# Refining an antibody against DsbC

The target was a putative thiol:disulfide interchange protein, DsbC, from Thermomonosporaceae: MAELRFDELPLDLAFTETHGDGRRKVAVFGDPADPFTRELFRDILPKAGDVTVHTIPLPLETYPDADRLTRLVWGAPDRAAAWARLMAEGVEPANPPDAHAPIARLRLAAEELGVDATPTLVFPDGTMIAGALPAGELERRLAAQ

The starting binder was an antibody Fv: VH: EVQLVESGGGLVQPGGSLRLSCAASGFPLSIYAMHWVRQAPGKGLEWVGLINIRLGRTIYDPKFQDRATISADNSKNTAYLQMNSLRAEDTAVYYCARILTWKGHYWGQGTLVTVSS VL: DIQMTQSPSSLSASVGDRVTITCRASRDIDYALNWYQQKPGKAPKVLIYYADKLAEGVPSRFSGSGSGTDYTLTISSLQPEDFATYYCLQTYNKPYTFGQGTKVEIK

The predicted pose of the binder on its target:
Amino acid sequence: MAELRFDELPLDLAFTETHGDGRRKVAVFGDPADPFTRELFRDILPKAGDVTVHTIPLPLETYPDADRLTRLVWGAPDRAAAWARLMAEGVEPANPPDAHAPIARLRLAAEELGVDATPTLVFPDGTMIAGALPAGELERRLAAQ
Amino acid sequence: EVQLVESGGGLVQPGGSLRLSCAASGFPLSIYAMHWVRQAPGKGLEWVGLINIRLGRTIYDPKFQDRATISADNSKNTAYLQMNSLRAEDTAVYYCARILTWKGHYWGQGTLVTVSS
Amino acid sequence: DIQMTQSPSSLSASVGDRVTITCRASRDIDYALNWYQQKPGKAPKVLIYYADKLAEGVPSRFSGSGSGTDYTLTISSLQPEDFATYYCLQTYNKPYTFGQGTKVEIK
């Protein structure tokens, strides 16, 4: 069976946050306005140890603020920090929204990988899971690495 | 290594039908969309359509929608293009391709379909 | 449908020349444009994706630029292996549409 390779994800569209020594990895397609994406980043991922999280924004048309919030994060000097604060505290970046943020590319990349829901987690073994995983399930998936 | 291999081309009479295959290796069709593109002799490239199995989605250029069916068999990692009611202007090399907005682009070498009496 | 107008349709150039090929989209495609090279009897090969990103293994003499509706492929110093037909493809909206091609011939 052909397998998804982690390095064939659109990681040039990602920003990263490292927890612990960061030796394990997961990619997350997340909508900045989606409550389930916020739950994942606020309540679940901070409890994970030793993981690098590659976050790929996916502004869904479902959420009217998704485009604007994505542009705010994209324009921030430290995108991962801006994202984390937005997820945890609801604090919007103070910088202007980036008019050149690659919204179309983000949406197309997700579509081209068959991602139409947020959050969607992608693991190095090619597993793709929609939804905010409970912390125990997340750790099981990371431990398989 | 990613490879795409088309097959099933050949000579067919006008009004006939043909089913082309695209065998993919090195990546799963269950995740990545597969595109069909054609090129008539001496002409430019023309997008026919795509299948995305994960999304359950097949999208066609309207020019082909009533004559083409794109399908896939996940167990064989193979996509198909069925063309019906073939006409002389359908004579072309047919390619399958993985077309993305980032890296990882791959094309097969093509299979020739000739529609002639 | 988004129409892609590619120019010129053909050009003659010498080894070492700088070559520029343009594509204009009928509306804003927000960088969702790929450039392909095709040699006779061969499948297209991607050179540039997302307007200006160099595909793996493609020589640095190839570059892409542009925004909005206007995009350019540049070959900074033409080599013998670069005589081919070049196509742009917009991937912003379905149906995807190619430019009509630019044939680059030896002078």

The site combined the target's N-terminal stretch, including L4, E8, L9 and P10, with a helix spanning A104 to L113 and the nearby G114 and M128. It offered hydrophobic surface among charged groups, notably R105, E111 and E112.

Binder residues carry H: for the heavy chain or L: for the light chain, and target residues have no prefix. Numbering is sequential along each chain. All structures and binding outcomes here came from computation, not measurement. Each candidate was built from, and compared with, the best design so far, called the incumbent.

## 1. H:Y32→R + H:R57→Y + L:Y92→M

After these mutations, the binder was predicted to hold the target far more loosely than the starting design did. H:Y32 had lain against L4 and L113 and hydrogen-bonded to the E8 backbone, H:R57 had formed a salt bridge with E111, and L:Y92 had touched A104. The candidate could not be placed reliably, so its new contacts were unknown.

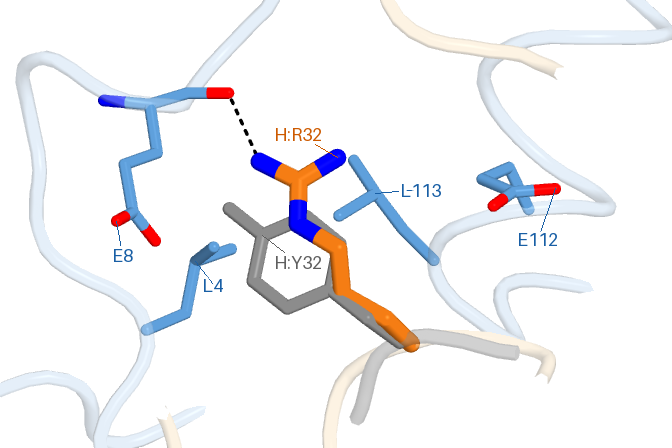
H:Y32→R beside L4, E8 and L113, with the old side chain gray, the new one orange and target residues blue. Here and below, any dashes link polar atoms that lie close in one sampled model; only those that persist from model to model count as bonds in the text.

## 2. L:D30→R + L:Y50→H

This candidate's affinity was estimated to be much lower than the incumbent's. L:D30 had rested on A104, and L:Y50 on P102 and R105. No dependable complex emerged, although a smaller ring and added positive charge near R105 were both plausible liabilities.

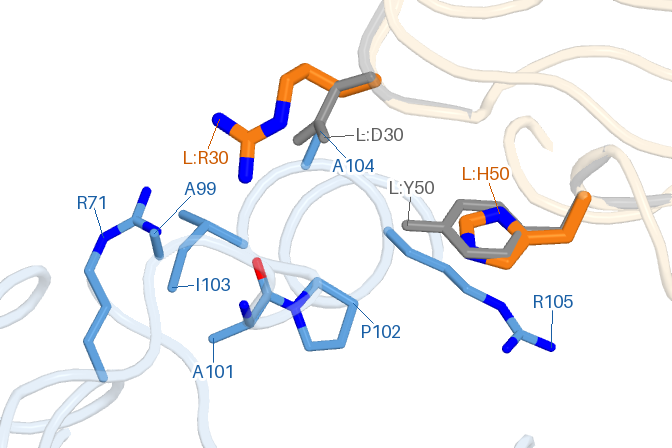
L:Y50→H + L:D30→R, superimposed on the incumbent's pose near P102, A104 and R105.

## 3. H:F27→I + L:Y50→K

The predicted effect of this pair on binding was a large reduction. H:F27 had only grazed A2, whereas L:Y50 had covered P102 and R105. Lysine may have been a poor substitute for that broad ring, but the modelled arrangement was too uncertain to confirm it.

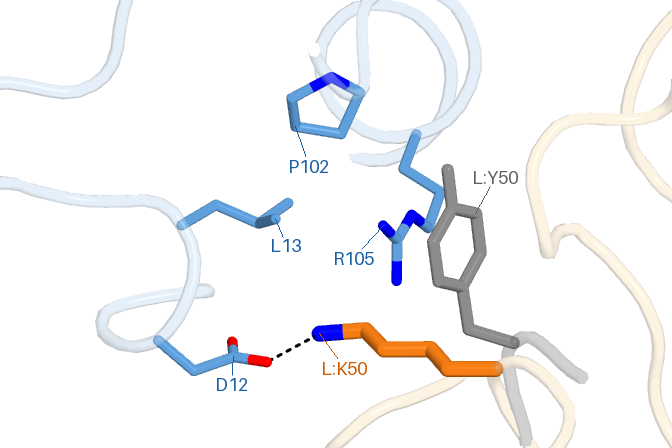
L:Y50→K with target residues D12, P102 and R105.

## 4. H:R54→I + L:D30→G

This candidate's computed grip was far looser than before. H:R54 had reached G114 and M128 and donated a hydrogen bond to the G114 backbone, which an isoleucine side chain cannot do. Glycine also removed the side chain beside A104. Without a trustworthy structure, either loss remained a possible cause.

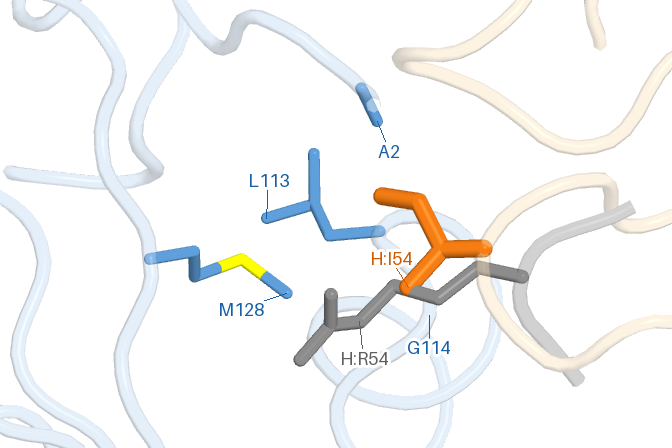
H:R54→I near L113, G114 and M128.

## 5. H:R54→F + H:L55→F + H:L100→Y

Once these mutations were introduced, the predicted interaction weakened sharply. All three sites had been in contact: H:R54 with G114 and M128, H:L55 with G114 and D116, and H:L100 with E112. Rigid rings may have fitted poorly there, though the candidate's position on the target was unresolved.

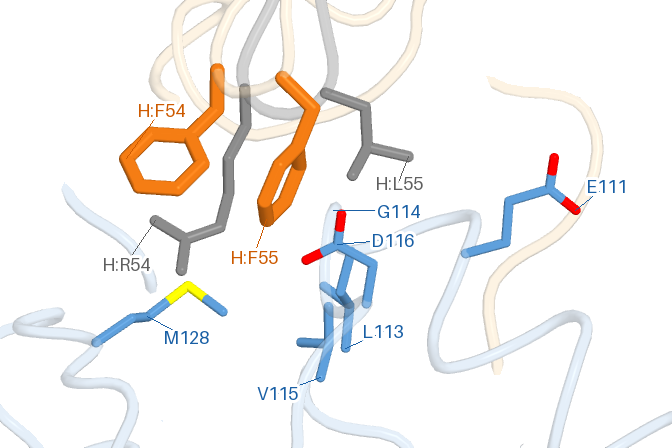
H:L55→F + H:R54→F, overlaid on the incumbent's pose beside G114, D116 and M128.

## 6. H:Y32→D + H:L100→F

The computed change in binding for this pair was a decrease. H:F100 still met E112, but H:D32 gave up the tyrosine's contacts with L4, L113 and E8 and merely brushed E112. Several neighbouring contacts disappeared too, although L:Y31 gained one with the target's H100. A short acid probably suited neither the leucines nor the nearby glutamates.

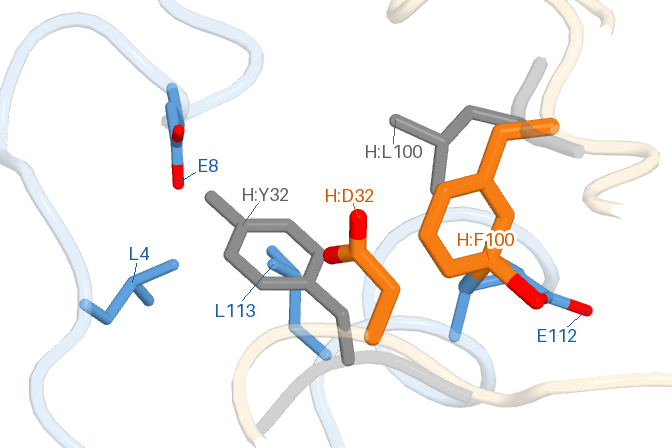
H:Y32→D + H:L100→F among L4, E8, E112 and L113.

## 7. H:P28→A + H:I31→V + H:Y32→F

After these mutations, the binder was expected to hold on more tightly, and it became the incumbent. H:F32 stayed against L4 and L113 without the hydrogen bond to E8, suggesting that the ring mattered more than its hydroxyl. H:V31 kept L4 but lost M128, and H:A28 only skimmed the N-terminus. The H:R57 bridge to E111 and the L:Y50 contact with P102 also lapsed. These losses did not explain the gain.

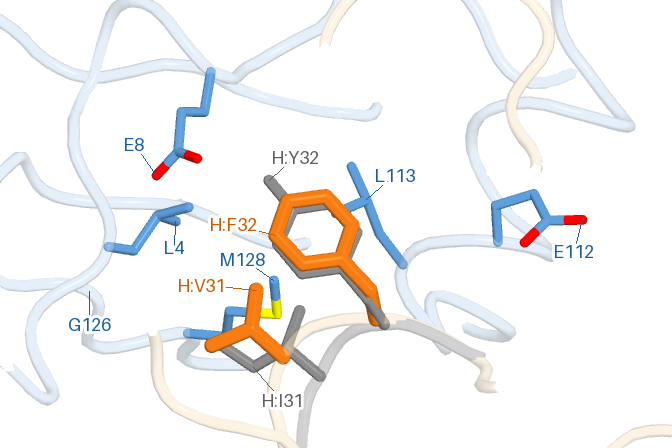
H:Y32→F + H:I31→V near L4, L113 and M128.

## 8. H:A28→P + H:N52→R + L:K94→R

Affinity for this candidate was estimated to be far below the new incumbent's. Proline recovered contacts with A2, E3 and L4, and L:R94 preserved the salt bridge to E111. H:R52 hydrogen-bonded to the E111 backbone, where asparagine had made only light contact. Nothing in these apparently favorable contacts accounted for the drop.

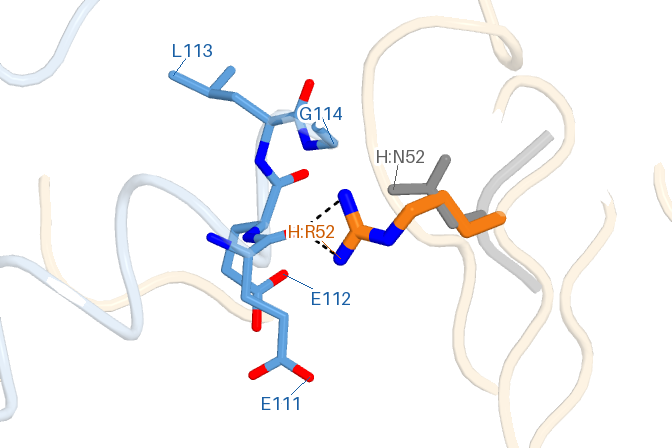
H:N52→R beside the target segment E111 to G114.

## 9. H:F32→L + L:Y50→R

Judged against the incumbent, the modelled effect of this pair was a steep reduction in binding. H:L32 still touched L4 and L113. L:R50 bridged to D12, but replaced tyrosine's packing on R105 with a nearby like charge. Elsewhere, H:R57 and L:D30 gained salt bridges, while H:T101 lost its backbone hydrogen bond to R105 and H:L100 left E112. The new ion pairs apparently could not compensate for two missing rings.

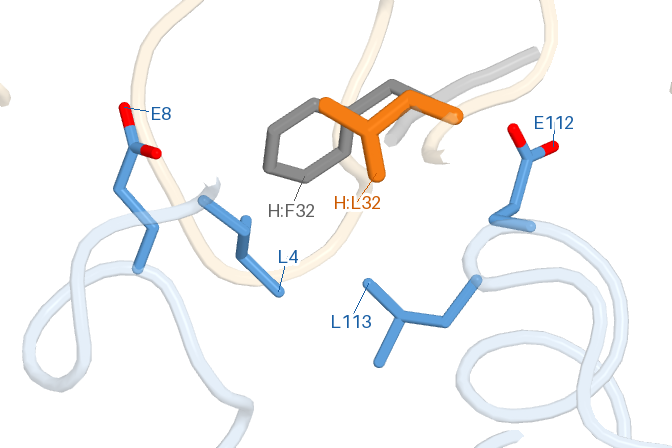
H:F32→L with L4, E8 and L113.

## 10. H:A33→R + L:Y50→D + L:Y96→K

The predicted grip of this candidate was much looser than before. Yet every new side chain found an opposite charge: H:R33 paired with E111 and E112, L:D50 with R105, and L:K96 with E111. Hydrogen bonds from L:Y96 to E112 and from H:T101 to R105 were lost. Stripping water from charged groups is costly, and the bridges may not have repaid that cost.

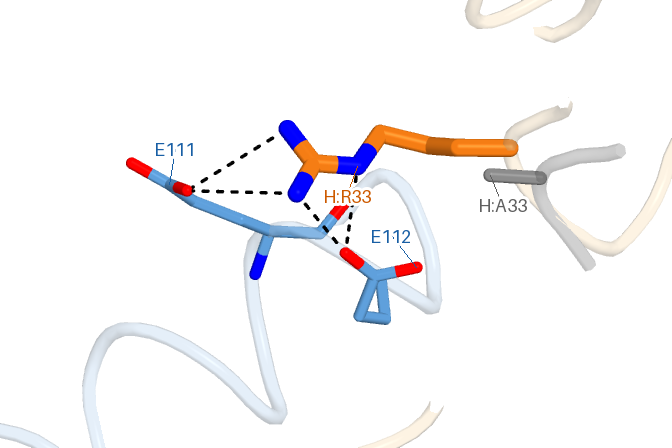
H:A33→R next to E111 and E112.

## 11. H:F27→M + H:H35→D + H:R54→N

With these mutations in place, the computed interaction weakened greatly, despite a few gains elsewhere. H:M27 remained marginal at A2, and H:D35 lost histidine's faint contact with E112. H:N54 hydrogen-bonded to the L113 backbone but no longer reached G114 or M128. Shortening that side chain may have hurt, as may adding an acid near E112.

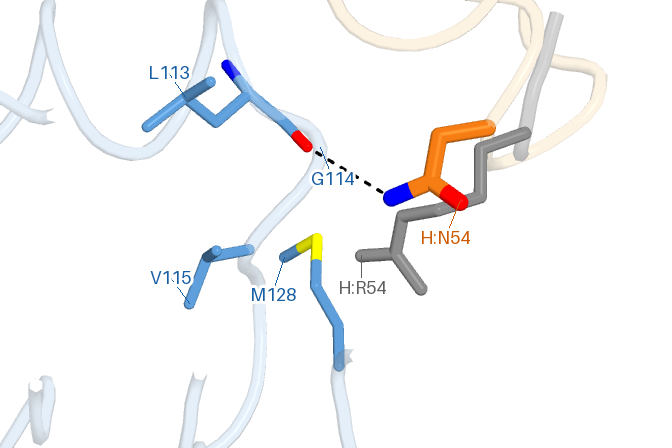
H:R54→N alongside L113, G114 and M128.

## 12. H:A33→V + L:A32→M

The predicted change in binding for this pair was a large increase, and both mutations were carried forward. H:V33 retained the backbone hydrogen bond to E112 and added packing against it. Where L:A32 had scarcely reached L108, methionine lay across A104, R105 and L108. H:T101 also gained contacts with R105 and A109, and L:K53 no longer sat near the like charge of R105, though L:D30 lost A104. Together, the larger nonpolar side chains probably filled space along the helix.

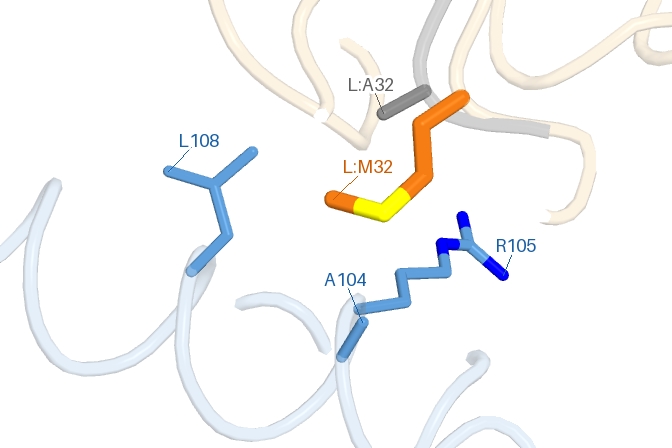
L:A32→M facing A104, R105 and L108.

## 13. H:V31→Y + L:M32→Y

After these two mutations, the modelled binder held on more loosely than the incumbent. H:Y31 added M128 to its L4 contact, and L:Y32 kept methionine's partners while hydrogen-bonding to the backbones of A104 and R105. However, L:Y92 lost A104, and L:K53 again approached R105. The bulkier rings may have shifted the fit, but the contacts gave no clear answer.

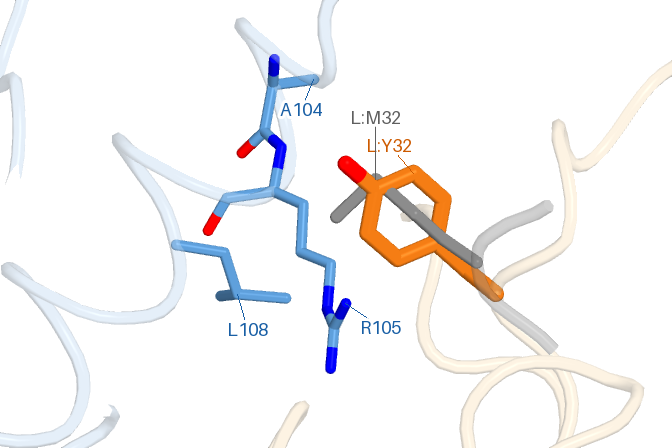
L:M32→Y beside A104, R105 and L108.

## 14. H:N52→K + H:T101→K + L:M32→F

This candidate's estimated affinity was far lower than the incumbent's. H:N52 had hydrogen-bonded to the E111 backbone, and L:M32 had lain along the helix. H:T101 had nestled among R105, L108, A109 and E112, hydrogen-bonding to R105 and E112. A long lysine would probably crowd that spot, but no reliable structure was obtained to check.

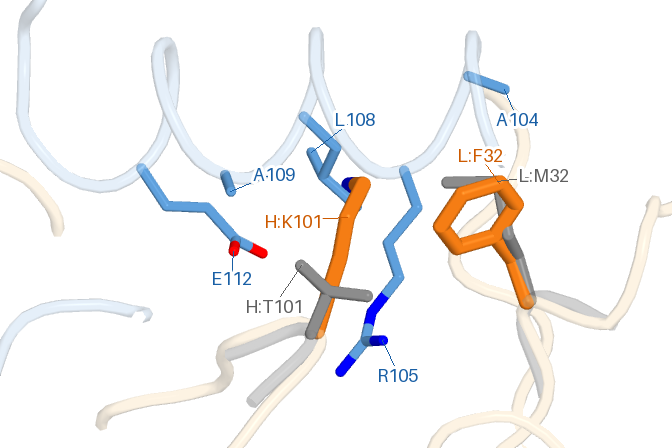
H:T101→K + L:M32→F, placed on the incumbent's pose near R105, L108, A109 and E112.

## 15. H:V31→S + H:N52→I + H:R54→K

The computed effect of these mutations on binding was an improvement, making this candidate the incumbent. H:S31 still touched L4, and H:K54 preserved arginine's packing on G114 and M128. H:I52 exchanged a hydrogen bond to the E111 backbone for packing against that residue. This was the clearest contact change, but its contribution was not isolated.

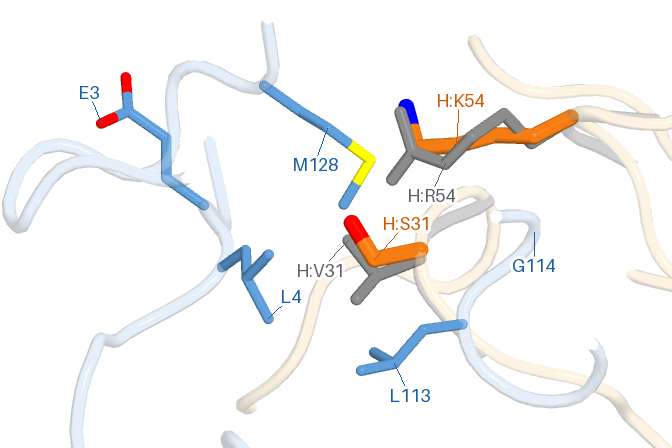
H:R54→K + H:V31→S near L4, G114 and M128.

## 16. H:F32→T + H:L100→H + H:W102→H

This candidate's grip was predicted to be far looser than before, so the incumbent stayed. H:W102 had contacted L9, P10, A109, E112 and L113 and hydrogen-bonded to the E8 backbone, whereas histidine made only glancing contacts. H:T32 lost L4, E8 and L113, although H:H100 still met E112. The H:R57 bridge to E111 and the H:K103 bond to the D7 backbone vanished too. Shrinking both aromatics likely hollowed out the interface.

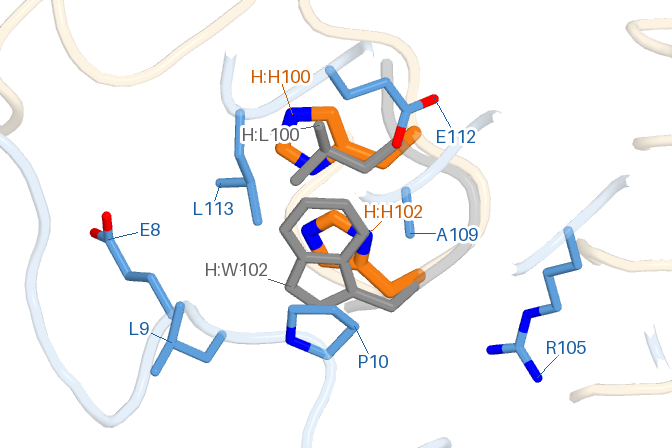
H:W102→H + H:L100→H among L9, P10, A109, E112 and L113.

## The resulting design

Candidate 15 was the best overall, with predicted binding far stronger than at the start. It carried H:P28→A + H:I31→S + H:Y32→F + H:A33→V + H:N52→I + H:R54→K + L:A32→M, and its interface was modelled with confidence.

Its sequence was: VH: EVQLVESGGGLVQPGGSLRLSCAASGFALSSFVMHWVRQAPGKGLEWVGLIIIKLGRTIYDPKFQDRATISADNSKNTAYLQMNSLRAEDTAVYYCARILTWKGHYWGQGTLVTVSS VL: DIQMTQSPSSLSASVGDRVTITCRASRDIDYMLNWYQQKPGKAPKVLIYYADKLAEGVPSRFSGSGSGTDYTLTISSLQPEDFATYYCLQTYNKPYTFGQGTKVEIK

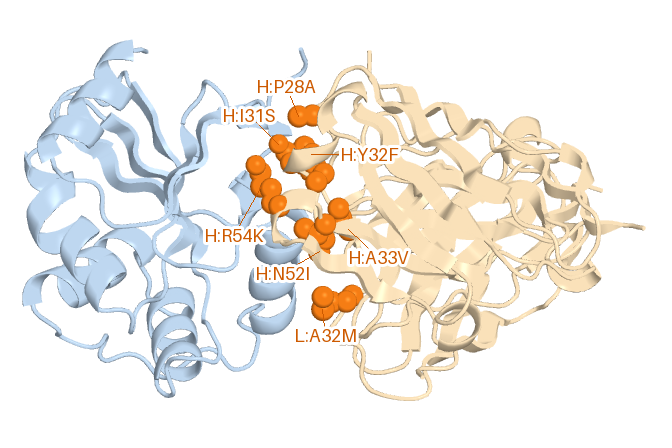
The final complex, with the target pale blue, the binder pale orange and side chains that differ from the start as orange spheres.

## What the target wanted

Because mutations always came in groups, preferences at single positions remained inferences. The predictions favored an aromatic core, H:F32 and H:W102, joining the target's N-terminal stretch to its helix. Along that helix they favored compact H:T101, aliphatic H:V33, H:I52 and H:L100, flexible L:M32, and L:Y50 against R105. A long, basic side chain at H:54 suited G114 and M128. Salt bridges from H:R57 and L:K94 to E111, and from H:R98 to E8, completed the interface.

The predictions disfavored candidates that removed the core rings, replaced L:Y50, put rings at L:32 or H:100, or brought long positive side chains to H:33, H:52 or H:101. Despite the site's many charges, they favored well-fitted nonpolar packing over additional salt bridges.